# Changing an antibody Fv against a DUF86 domain-containing protein

The target is a DUF86 domain-containing protein from Pseudonocardiales.

Target sequence: MTRSDDHRLADIRDAAAKLATRIGTDYEAWAADEDLRLITERLVEIIGEAARAMTCEGRSRYPGVDWTGLIGLRNVLVHAYHRIQPDLLWQVASAEVPTIISALDRRTGGGYQ

Starting binder, numbered sequentially along each chain: VH: EVQLVESGGGLVQPGGSLRLSCAASGLTLSNYAMRWVRQAPGKGLEWVSLIYNSGRTYYADSVKGRFIISRHNSKNILYLQMNSLRAEDTAVYFCARVQDYGGLDVWGQGTAVTVSA VL: DIQLTQSPSFLSASVGDRVTITCRASQGELEDLAWYQQKPGRAPKLLIYAADNLESGVPSRFSGSGSGTVFTLTISSLQPEDFATYYCQQSDIFPLTFGQGTKLEIK

Structure prediction before any mutation:
Amino acid sequence: MTRSDDHRLADIRDAAAKLATRIGTDYEAWAADEDLRLITERLVEIIGEAARAMTCEGRSRYPGVDWTGLIGLRNVLVHAYHRIQPDLLWQVASAEVPTIISALDRRTGGGYQ
Amino acid sequence: EVQLVESGGGLVQPGGSLRLSCAASGLTLSNYAMRWVRQAPGKGLEWVSLIYNSGRTYYADSVKGRFIISRHNSKNILYLQMNSLRAEDTAVYFCARVQDYGGLDVWGQGTAVTVSA
Amino acid sequence: DIQLTQSPSFLSASVGDRVTITCRASQGELEDLAWYQQKPGRAPKLLIYAADNLESGVPSRFSGSGSGTVFTLTISSLQPEDFATYYCQQSDIFPLTFGQGTKLEIK
């Protein structure tokens, strides 16, 4: 694990925390707010960029994290964000991102002292 | 040793159905994005479907609404349910593991599907 | 949809030659461009991912370069075992697409 990987993980956690704070639990209120949808897109993109920038070694320490899915979603947002449906963006921000953070908190390399 | 082995191909009439299986060994399928890619006889490669760890799926337009990608995590098997088959679906079908940047770093040997009257 | 057009579609070269295959995207700013080698009757083999990263176990004579819409695969000193069809593939924009292929024959 390099210091650069540690920075990328910190960026992921920071963006995820901002998402959790900003999007709430009411899909209809979120979907009606264009600015909040744009903020959500940007935060998910930041997560994907950080995931893409990590080393293969750094990502391999968390094999339960959907790295390919995060990087793939970032590609969708960068190239054709106008085609992302609000339902998909909400599912990612409200469910998939929290699941990823939980997986980051669970180390797969074991419980050494 | 990581290995993917496809099965379930065969001869089927237009309008019929087949279920392809991709059995994995040496890897846990639920940790990886997976793809189906096909190759018609004498032709190039064509992407068919993708499933991410999260369960998100994507399909080529030519198969959307007819094919369903899925997996059974405890059996470590990836599936492709192919419905309403057409002659143009005739191909060798490969399953492949997707690495983080979308490259396909592990491939099965392929299973042949022939759709003919 | 992103169309990937490979140039040339067919190439004949001698052992030891430097060979370059080009993959051109119809649009977009692609980053996740892969190259594959496929021999007759075999599954494809990944050579290059993310435009310029060599896959583990692939000989160093293979290299990739490019960004945006134009990408190249280079074989710096062609070997007899390099007879194959080569495909590029993009993973940036759905639907995911492959180039039409370049058949490389060794003289």

Every structure and binding outcome here is computed, not measured.

## VH Ser54Leu

Problem: Is VH Ser54Leu harmful or helpful?

Solution: Helpful, by prediction. In CDR-H2, serine hydrogen-bonds through its backbone to target Asp66 and rests against target Glu96. Leucine keeps these contacts and adds packing against target Asp66, Thr99 and Ile100, probably covering nonpolar surface that serine cannot reach. This variant becomes the working design.

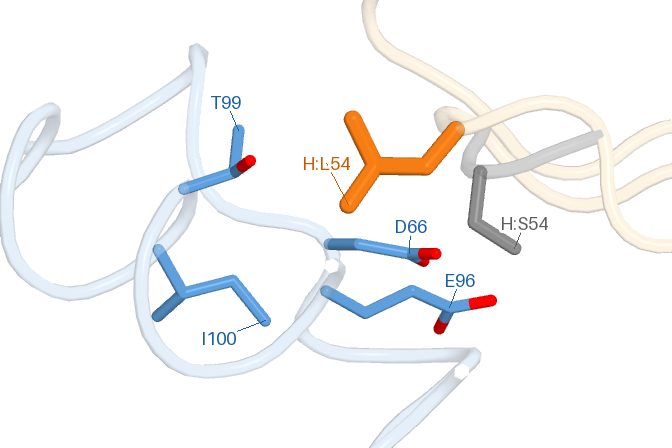
VH Ser54Leu, with the old side chain gray, the new one orange, and target Asp66, Glu96, Thr99 and Ile100 blue. Here and below, any dashes link polar atoms that lie close in one sampled model; the text follows the consensus of the predictions, so the two can differ.

## VL Leu96Tyr

Problem: If the VL Leu96Tyr variant were made, would it lose grip on the target?

Solution: Yes, its grip is expected to loosen. Neither residue at this CDR-L3 position contacts the target steadily here. VH Val98 gains packing against target Thr68 while VL Phe94 loses target Val76, suggesting an indirect effect on the fit. The working design keeps leucine.

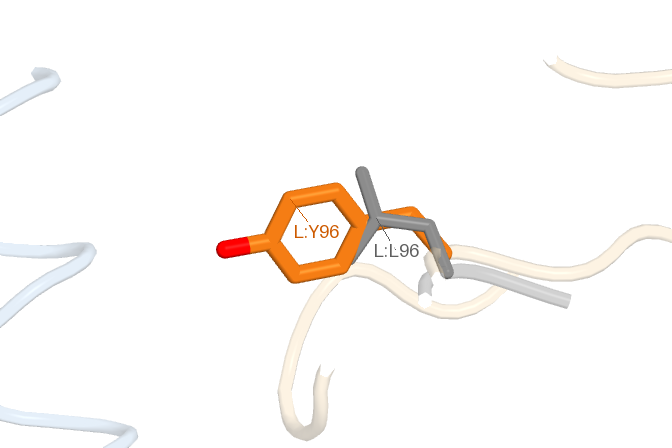
VL Leu96Tyr, with no target residue near enough to draw.

## VH Asn53Ala

Problem: Does the VH Asn53Ala variant bind more tightly or more loosely than the working design?

Solution: Far more loosely, in the prediction. This CDR-H2 asparagine lies against target Asp66; with alanine, the binder cannot be placed reliably. A methyl group may be too small or too nonpolar for this spot. The change is dropped.

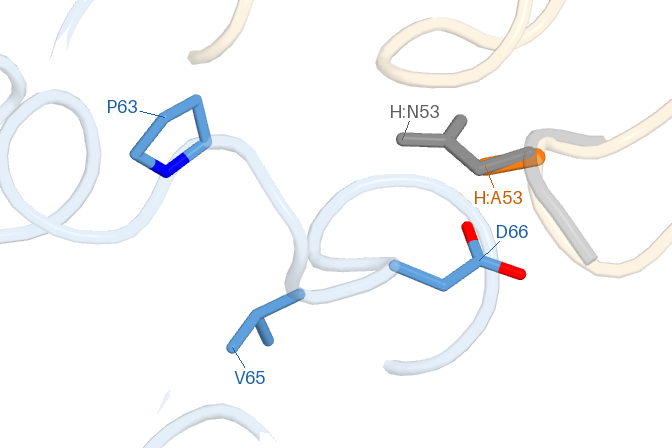
VH Asn53Ala, overlaid on the earlier pose beside target Pro63, Val65 and Asp66.

## VH Asn53Asp and Asp100Gly, VL Ala50Tyr and Ser91Asp

Problem: Does binding survive these four changes intact?

Solution: No, predicted binding weakens greatly, and no dependable complex emerges. In the working design, VH Asn53 touches target Asp66, VH Asp100 pairs with target Arg59, and the VL Ser91 backbone bonds to target Asn75; VL Ala50 has no steady contact. Removing a salt bridge or placing like charges together could hurt, but the effects cannot be separated. None is kept.

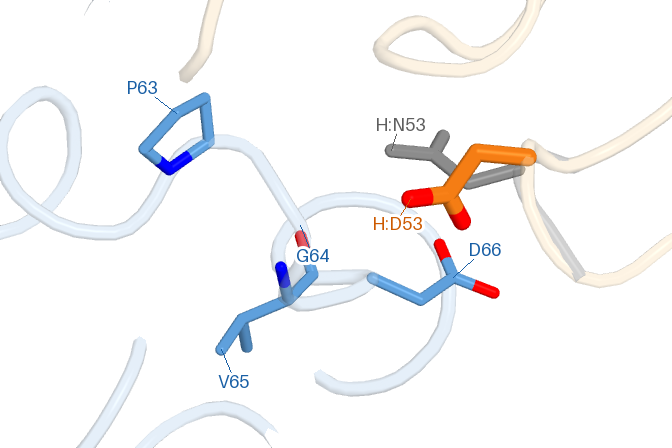
VH Asn53Asp, overlaid on the earlier pose near target Pro63, Gly64, Val65 and Asp66.

## VH Tyr101Asp

Problem: Is VH Tyr101Asp harmful or helpful?

Solution: Very harmful, as modelled. The CDR-H3 tyrosine packs against target Arg52 and Arg59, hydrogen-bonding to the former's backbone and to the latter. Aspartate yields no trustworthy pose. Although its charge complements arginine, it apparently cannot replace the ring's reach and packing in this design, so the variant is set aside.

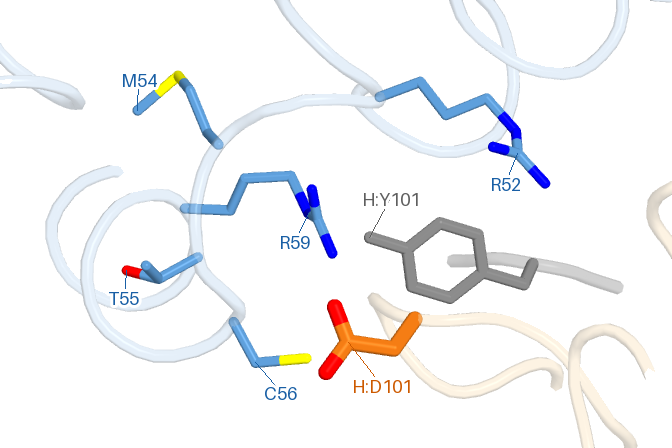
VH Tyr101Asp, overlaid on the earlier pose near target Arg52, Cys56 and Arg59.

## VH Asp100Ser

Problem: If the VH Asp100Ser variant were made, would it lose grip?

Solution: Yes, its predicted grip loosens. This CDR-H3 aspartate packs against target Arg59, forms a salt bridge with it, and hydrogen-bonds to target Thr68. Serine offers only a backbone hydrogen bond to that arginine. Neighbors shift too: VH Tyr101 leaves target Arg52, which gains a salt bridge with VL Glu31. The missing charge probably contributes to the loss, and aspartate stays.

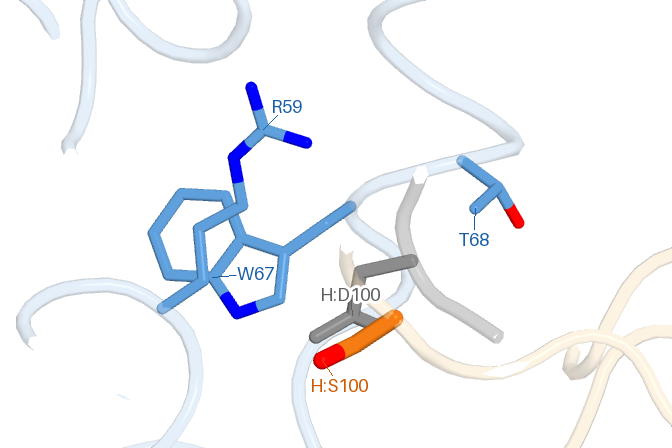
VH Asp100Ser near target Arg59, Trp67 and Thr68, with the old binder overlaid on the new pose.

## VL Glu31Trp

Problem: Would you expect the VL Glu31Trp variant to bind more tightly or more loosely than the working design?

Solution: Much more loosely, by computation. Glutamate in CDR-L1 forms a salt bridge with target Arg74, whereas the tryptophan variant finds no convincing placement. A bulky, neutral ring presumably suits this charged patch poorly. Glutamate is retained.

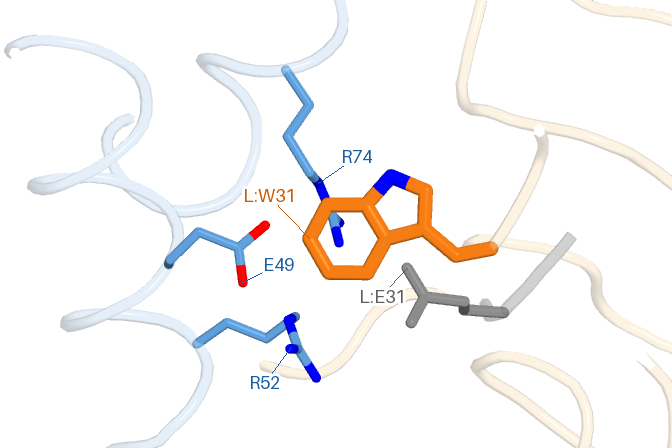
VL Glu31Trp beside target Glu49, Arg52 and Arg74.

## VH Tyr52Arg, Arg56Lys, Asp100Trp and Tyr101Trp

Problem: Does binding come through this set of changes intact?

Solution: No, modelled binding weakens sharply. Beforehand, VH Tyr52 covers target Thr68 and Gly69, while VH Arg56 bonds to the target Gly69 backbone, packs against target Leu88 and Val92, and pairs with target Glu96. VH Asp100 and Tyr101 hold target Arg59. With both loops altered, the pose is uncertain and no single change can be blamed. The set is discarded.

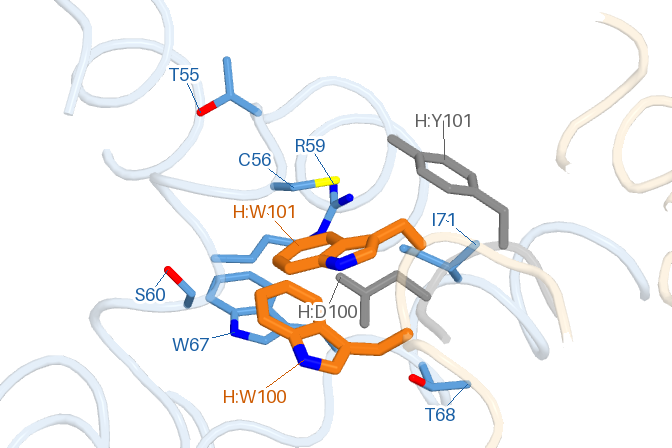
VH Tyr101Trp and Asp100Trp, overlaid on the earlier pose near target Cys56, Arg59 and Thr68.

## VH Leu54Ser and Asp100Glu, VL Glu31Asp and Asp92Asn

Problem: Is this combination harmful or helpful?

Solution: Strongly harmful, the prediction suggests, leaving no reliable complex. It undoes the helpful leucine, resizes the acids that pair with target Arg59 and Arg74, and neutralizes VL Asp92, which hydrogen-bonds to target His79. Salt bridges depend on distance as well as charge, though each change's share is unknown. The working design stands.

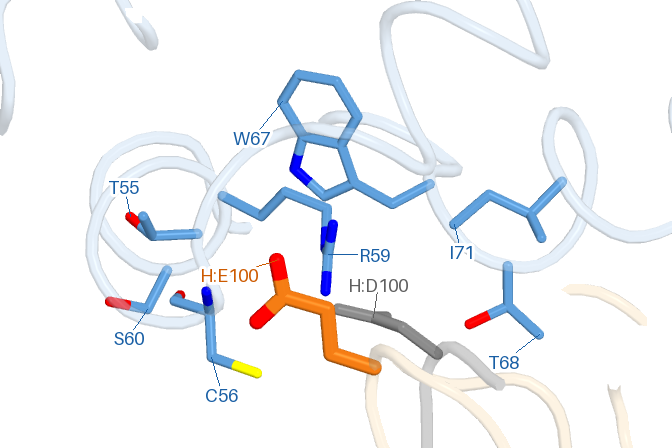
VH Asp100Glu, overlaid on the earlier pose near target Arg59, Trp67 and Thr68.

## VH Asp100Glu

Problem: If VH Asp100Glu were made alone, would the binder lose grip?

Solution: Yes, its computed grip loosens greatly. Glutamate only grazes target Cys56, Arg59, Ser60 and Thr68, losing aspartate's salt bridge and hydrogen bond. VH Ala33 also parts from target Thr68, and VH Tyr101 from target Arg52. Together with the serine result, this suggests that the site needs both negative charge and short reach. Aspartate remains.

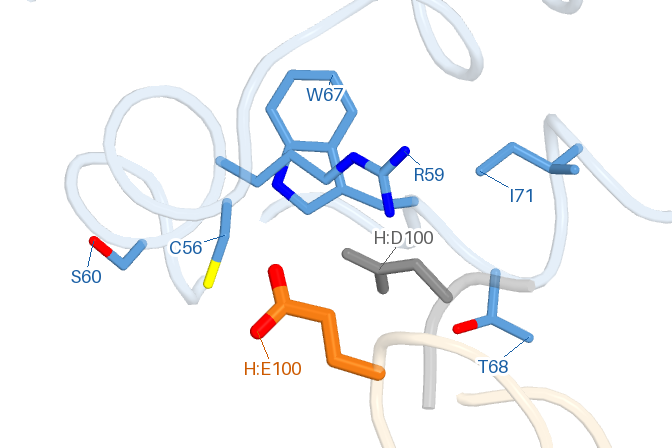
VH Asp100Glu among target Cys56, Arg59, Ser60 and Thr68.

## VH Asn53Val, Leu54Ser and Asp100Glu, VL Ser91Ala

Problem: Does this variant bind more tightly or more loosely than the working design?

Solution: Far more loosely, as predicted. The replaced VH residues contact target Asp66, Ile100 and Arg59, among others, and VL Ser91 bonds to target Asn75. The new contacts cannot be read with confidence. Serine at VH 54 and glutamate at VH 100 are each unfavorable in single comparisons, so both may contribute. Nothing carries forward.

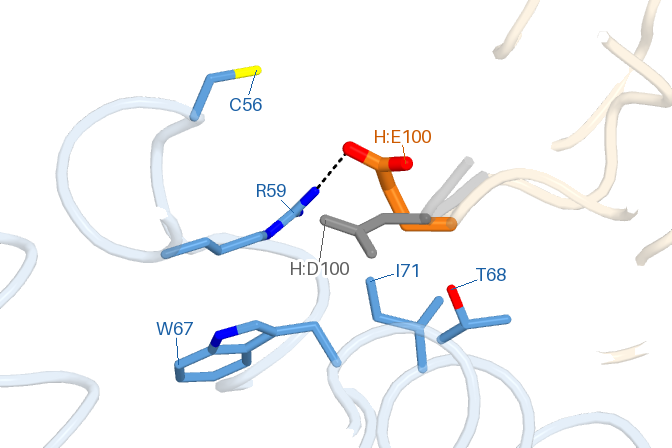
VH Asp100Glu with target Cys56, Arg59, Trp67, Thr68 and Ile71.

## VH Tyr32Asn, Asn53Gly, Gln99Arg and Tyr101Asp

Problem: Does binding survive these changes intact?

Solution: No, it is predicted to weaken severely, with no clear bound arrangement. VH Tyr32 has no steady contact to lose, and VH Gln99 only brushes target Thr68. Trimming VH Asn53 beside target Asp66 and VH Tyr101 beside target Arg52 and Arg59 seems a likelier cause, though this variant cannot establish it. The working design is unchanged.

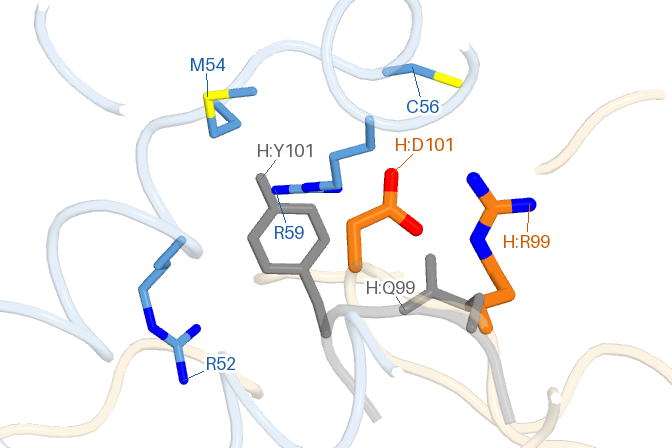
VH Tyr101Asp and Gln99Arg near target Arg52, Met54, Cys56 and Arg59.

## VH Tyr52Asn, Asn53Asp, Tyr58Ser and Tyr101His

Problem: Are these changes together harmful or helpful?

Solution: Very harmful, by computation. The tyrosines at VH 52, 58 and 101 lie against target Thr68, Leu88 and Arg59, respectively. Each shrinks, and VH 53 becomes acidic beside target Asp66. Lost packing and charge repulsion are plausible causes, but the pose is too uncertain to tell. All are dropped.

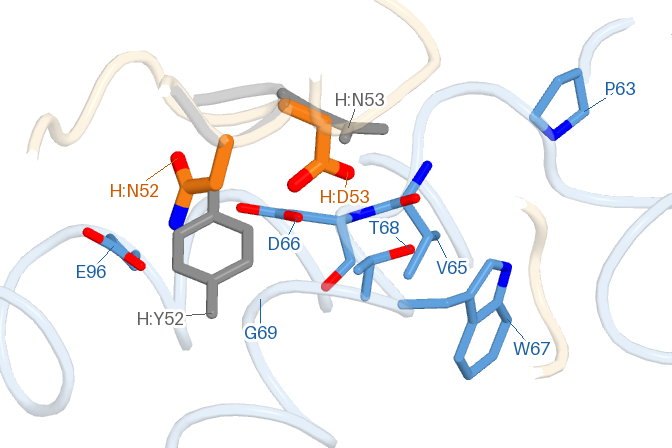
VH Tyr52Asn and Asn53Asp, overlaid on the earlier pose near target Asp66, Thr68 and Gly69.

## VH Tyr52Asn

Problem: If the VH Tyr52Asn variant were made, would it lose grip on the target?

Solution: Yes, its grip is expected to loosen drastically. The CDR-H2 ring lies over target Thr68 and Gly69, and asparagine gives no credible complex. Glycine leaves the helix backbone exposed, a surface that a broad ring probably covers better than a small amide. Tyrosine stays.

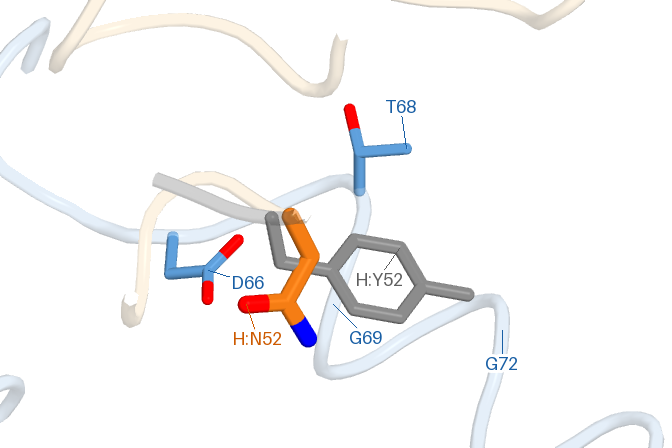
VH Tyr52Asn, overlaid on the earlier pose beside target Asp66, Thr68, Gly69 and Gly72.

## VH Leu54Val, VL Leu30Asn, Asp32Thr and Ser91Phe

Problem: Would this variant hold the target more tightly or more loosely than the working design does?

Solution: Much more loosely, as modelled, and its placement is unresolved. VH Leu54 reaches target Thr99 and Ile100, VL Leu30 skims target His79, VL Asp32 pairs with target Arg52, and VL Asp32 and Ser91 bond to target Asn75. Shorter reach, lost charge or crowding by phenylalanine could each matter. None is adopted.

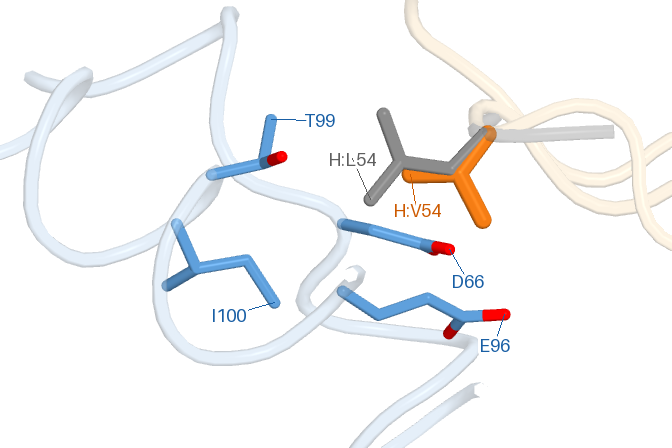
VH Leu54Val, overlaid on the earlier pose among target Asp66, Glu96, Thr99 and Ile100.

## VH Asn53Arg, Gln99Arg and Tyr101Asp, VL Leu96Tyr

Problem: Does binding survive this combination intact?

Solution: Yes, and it is predicted to improve. VH Arg53 keeps asparagine's contact with target Asp66, adds packing against target Gly64 and hydrogen-bonds to the target Pro63 backbone. Its length and positive charge plausibly suit this loop. VL Tyr96 now packs against and hydrogen-bonds to target Asn75, where leucine makes no steady contact. VH Arg99, like glutamine, merely brushes target Thr68, and VH Asp101 gives up tyrosine's contacts.

Elsewhere, VH Arg56 reaches target Leu73 and VH Tyr58 meets target Val76, while VL Glu31 releases target Arg74 and VL Asp32 releases target Arg52 and Asn75. This shifted fit may explain how two changes that hurt alone can belong to a better variant, though this comparison credits no individual change. All four enter the working design.

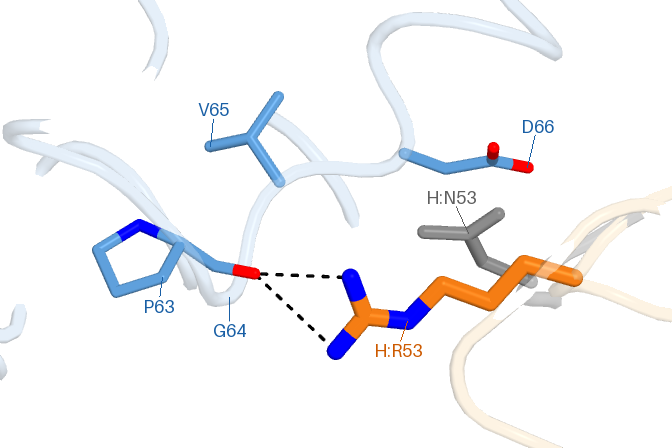
VH Asn53Arg beside target Pro63, Gly64, Val65 and Asp66.

## VL Asp92Ser

Problem: Is VL Asp92Ser harmful or helpful?

Solution: Neither, apparently; predicted binding is about the same. This CDR-L3 aspartate now forms a salt bridge with target Arg52 and a backbone hydrogen bond to target Arg74. Serine keeps only the latter, while VH Asp100 gains packing against target Ile71. The bridge seems dispensable, perhaps because VL Glu31 also pairs with target Arg52. The working design keeps aspartate.

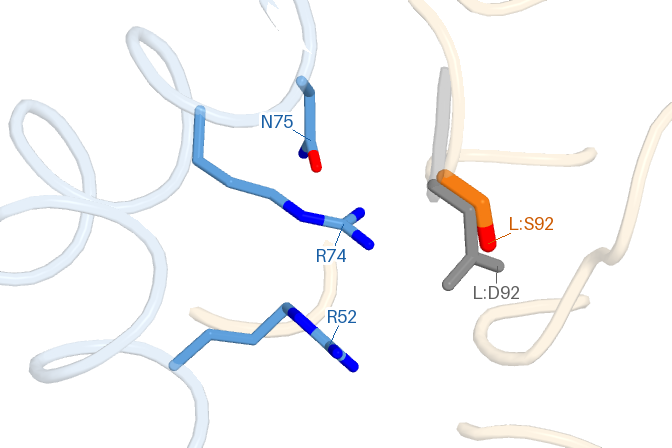
VL Asp92Ser near target Arg52, Arg74 and Asn75.

## VL Tyr96Leu

Problem: If the VL Tyr96Leu variant were made, would it lose grip?

Solution: Yes, its predicted grip loosens greatly. Leucine loses tyrosine's hydrogen bond and packing with target Asn75. VL Ser91 also lets go of that asparagine, and VH Tyr58 of target Val76. This reversal isolates tyrosine's value in the present design. Since it hurts in the earlier setting, its benefit appears to depend on a fit that brings it within reach of target Asn75. Tyrosine is kept.

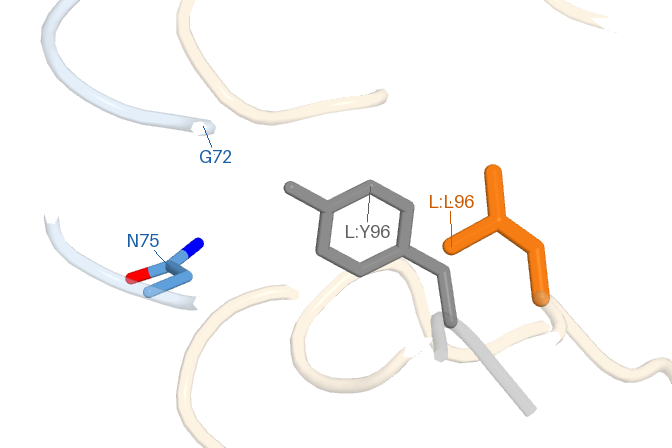
VL Tyr96Leu beside target Gly72 and Asn75.

## The final design

The best design carries VH Asn53Arg, Ser54Leu, Gln99Arg and Tyr101Asp with VL Leu96Tyr. It is predicted to bind far better than the starting design, with moderate confidence in the modelled interface.

Final sequence: VH: EVQLVESGGGLVQPGGSLRLSCAASGLTLSNYAMRWVRQAPGKGLEWVSLIYRLGRTYYADSVKGRFIISRHNSKNILYLQMNSLRAEDTAVYFCARVRDDGGLDVWGQGTAVTVSA VL: DIQLTQSPSFLSASVGDRVTITCRASQGELEDLAWYQQKPGRAPKLLIYAADNLESGVPSRFSGSGSGTVFTLTISSLQPEDFATYYCQQSDIFPYTFGQGTKLEIK

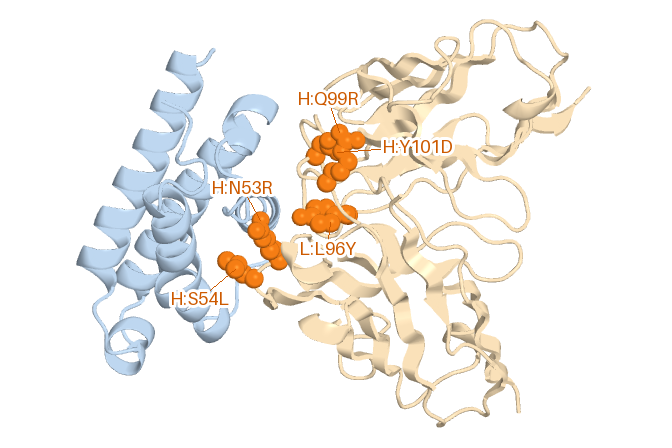
The final complex, with the target pale blue, the binder pale orange and side chains that differ from the start as orange spheres.

## What this target wants from a binder

In CDR-H2, the predictions favor an aromatic ring at VH 52 over target Thr68 and Gly69, and leucine's nonpolar reach at VH 54 toward target Thr99 and Ile100. At VH 53, polar asparagine fares better than alanine, while arginine is supported only in combination. VH Arg56 pairs with target Glu96, though it is never changed alone.

Elsewhere, they favor a short acid at VH 100 against target Arg59, and glutamate at VL 31 near the target's arginines. Tyrosine at VL 96 is favored when it can engage target Asn75, as it does alongside VH Arg53, Arg99 and Asp101. The charge at VL 92 appears optional in that setting.

The predictions argue against shrinking VH 52, 53 or 54, lengthening or neutralizing VH Asp100, and placing a bulky neutral ring at VL 31. They also disfavor making VH Tyr101Asp or VL Leu96Tyr without the accompanying changes.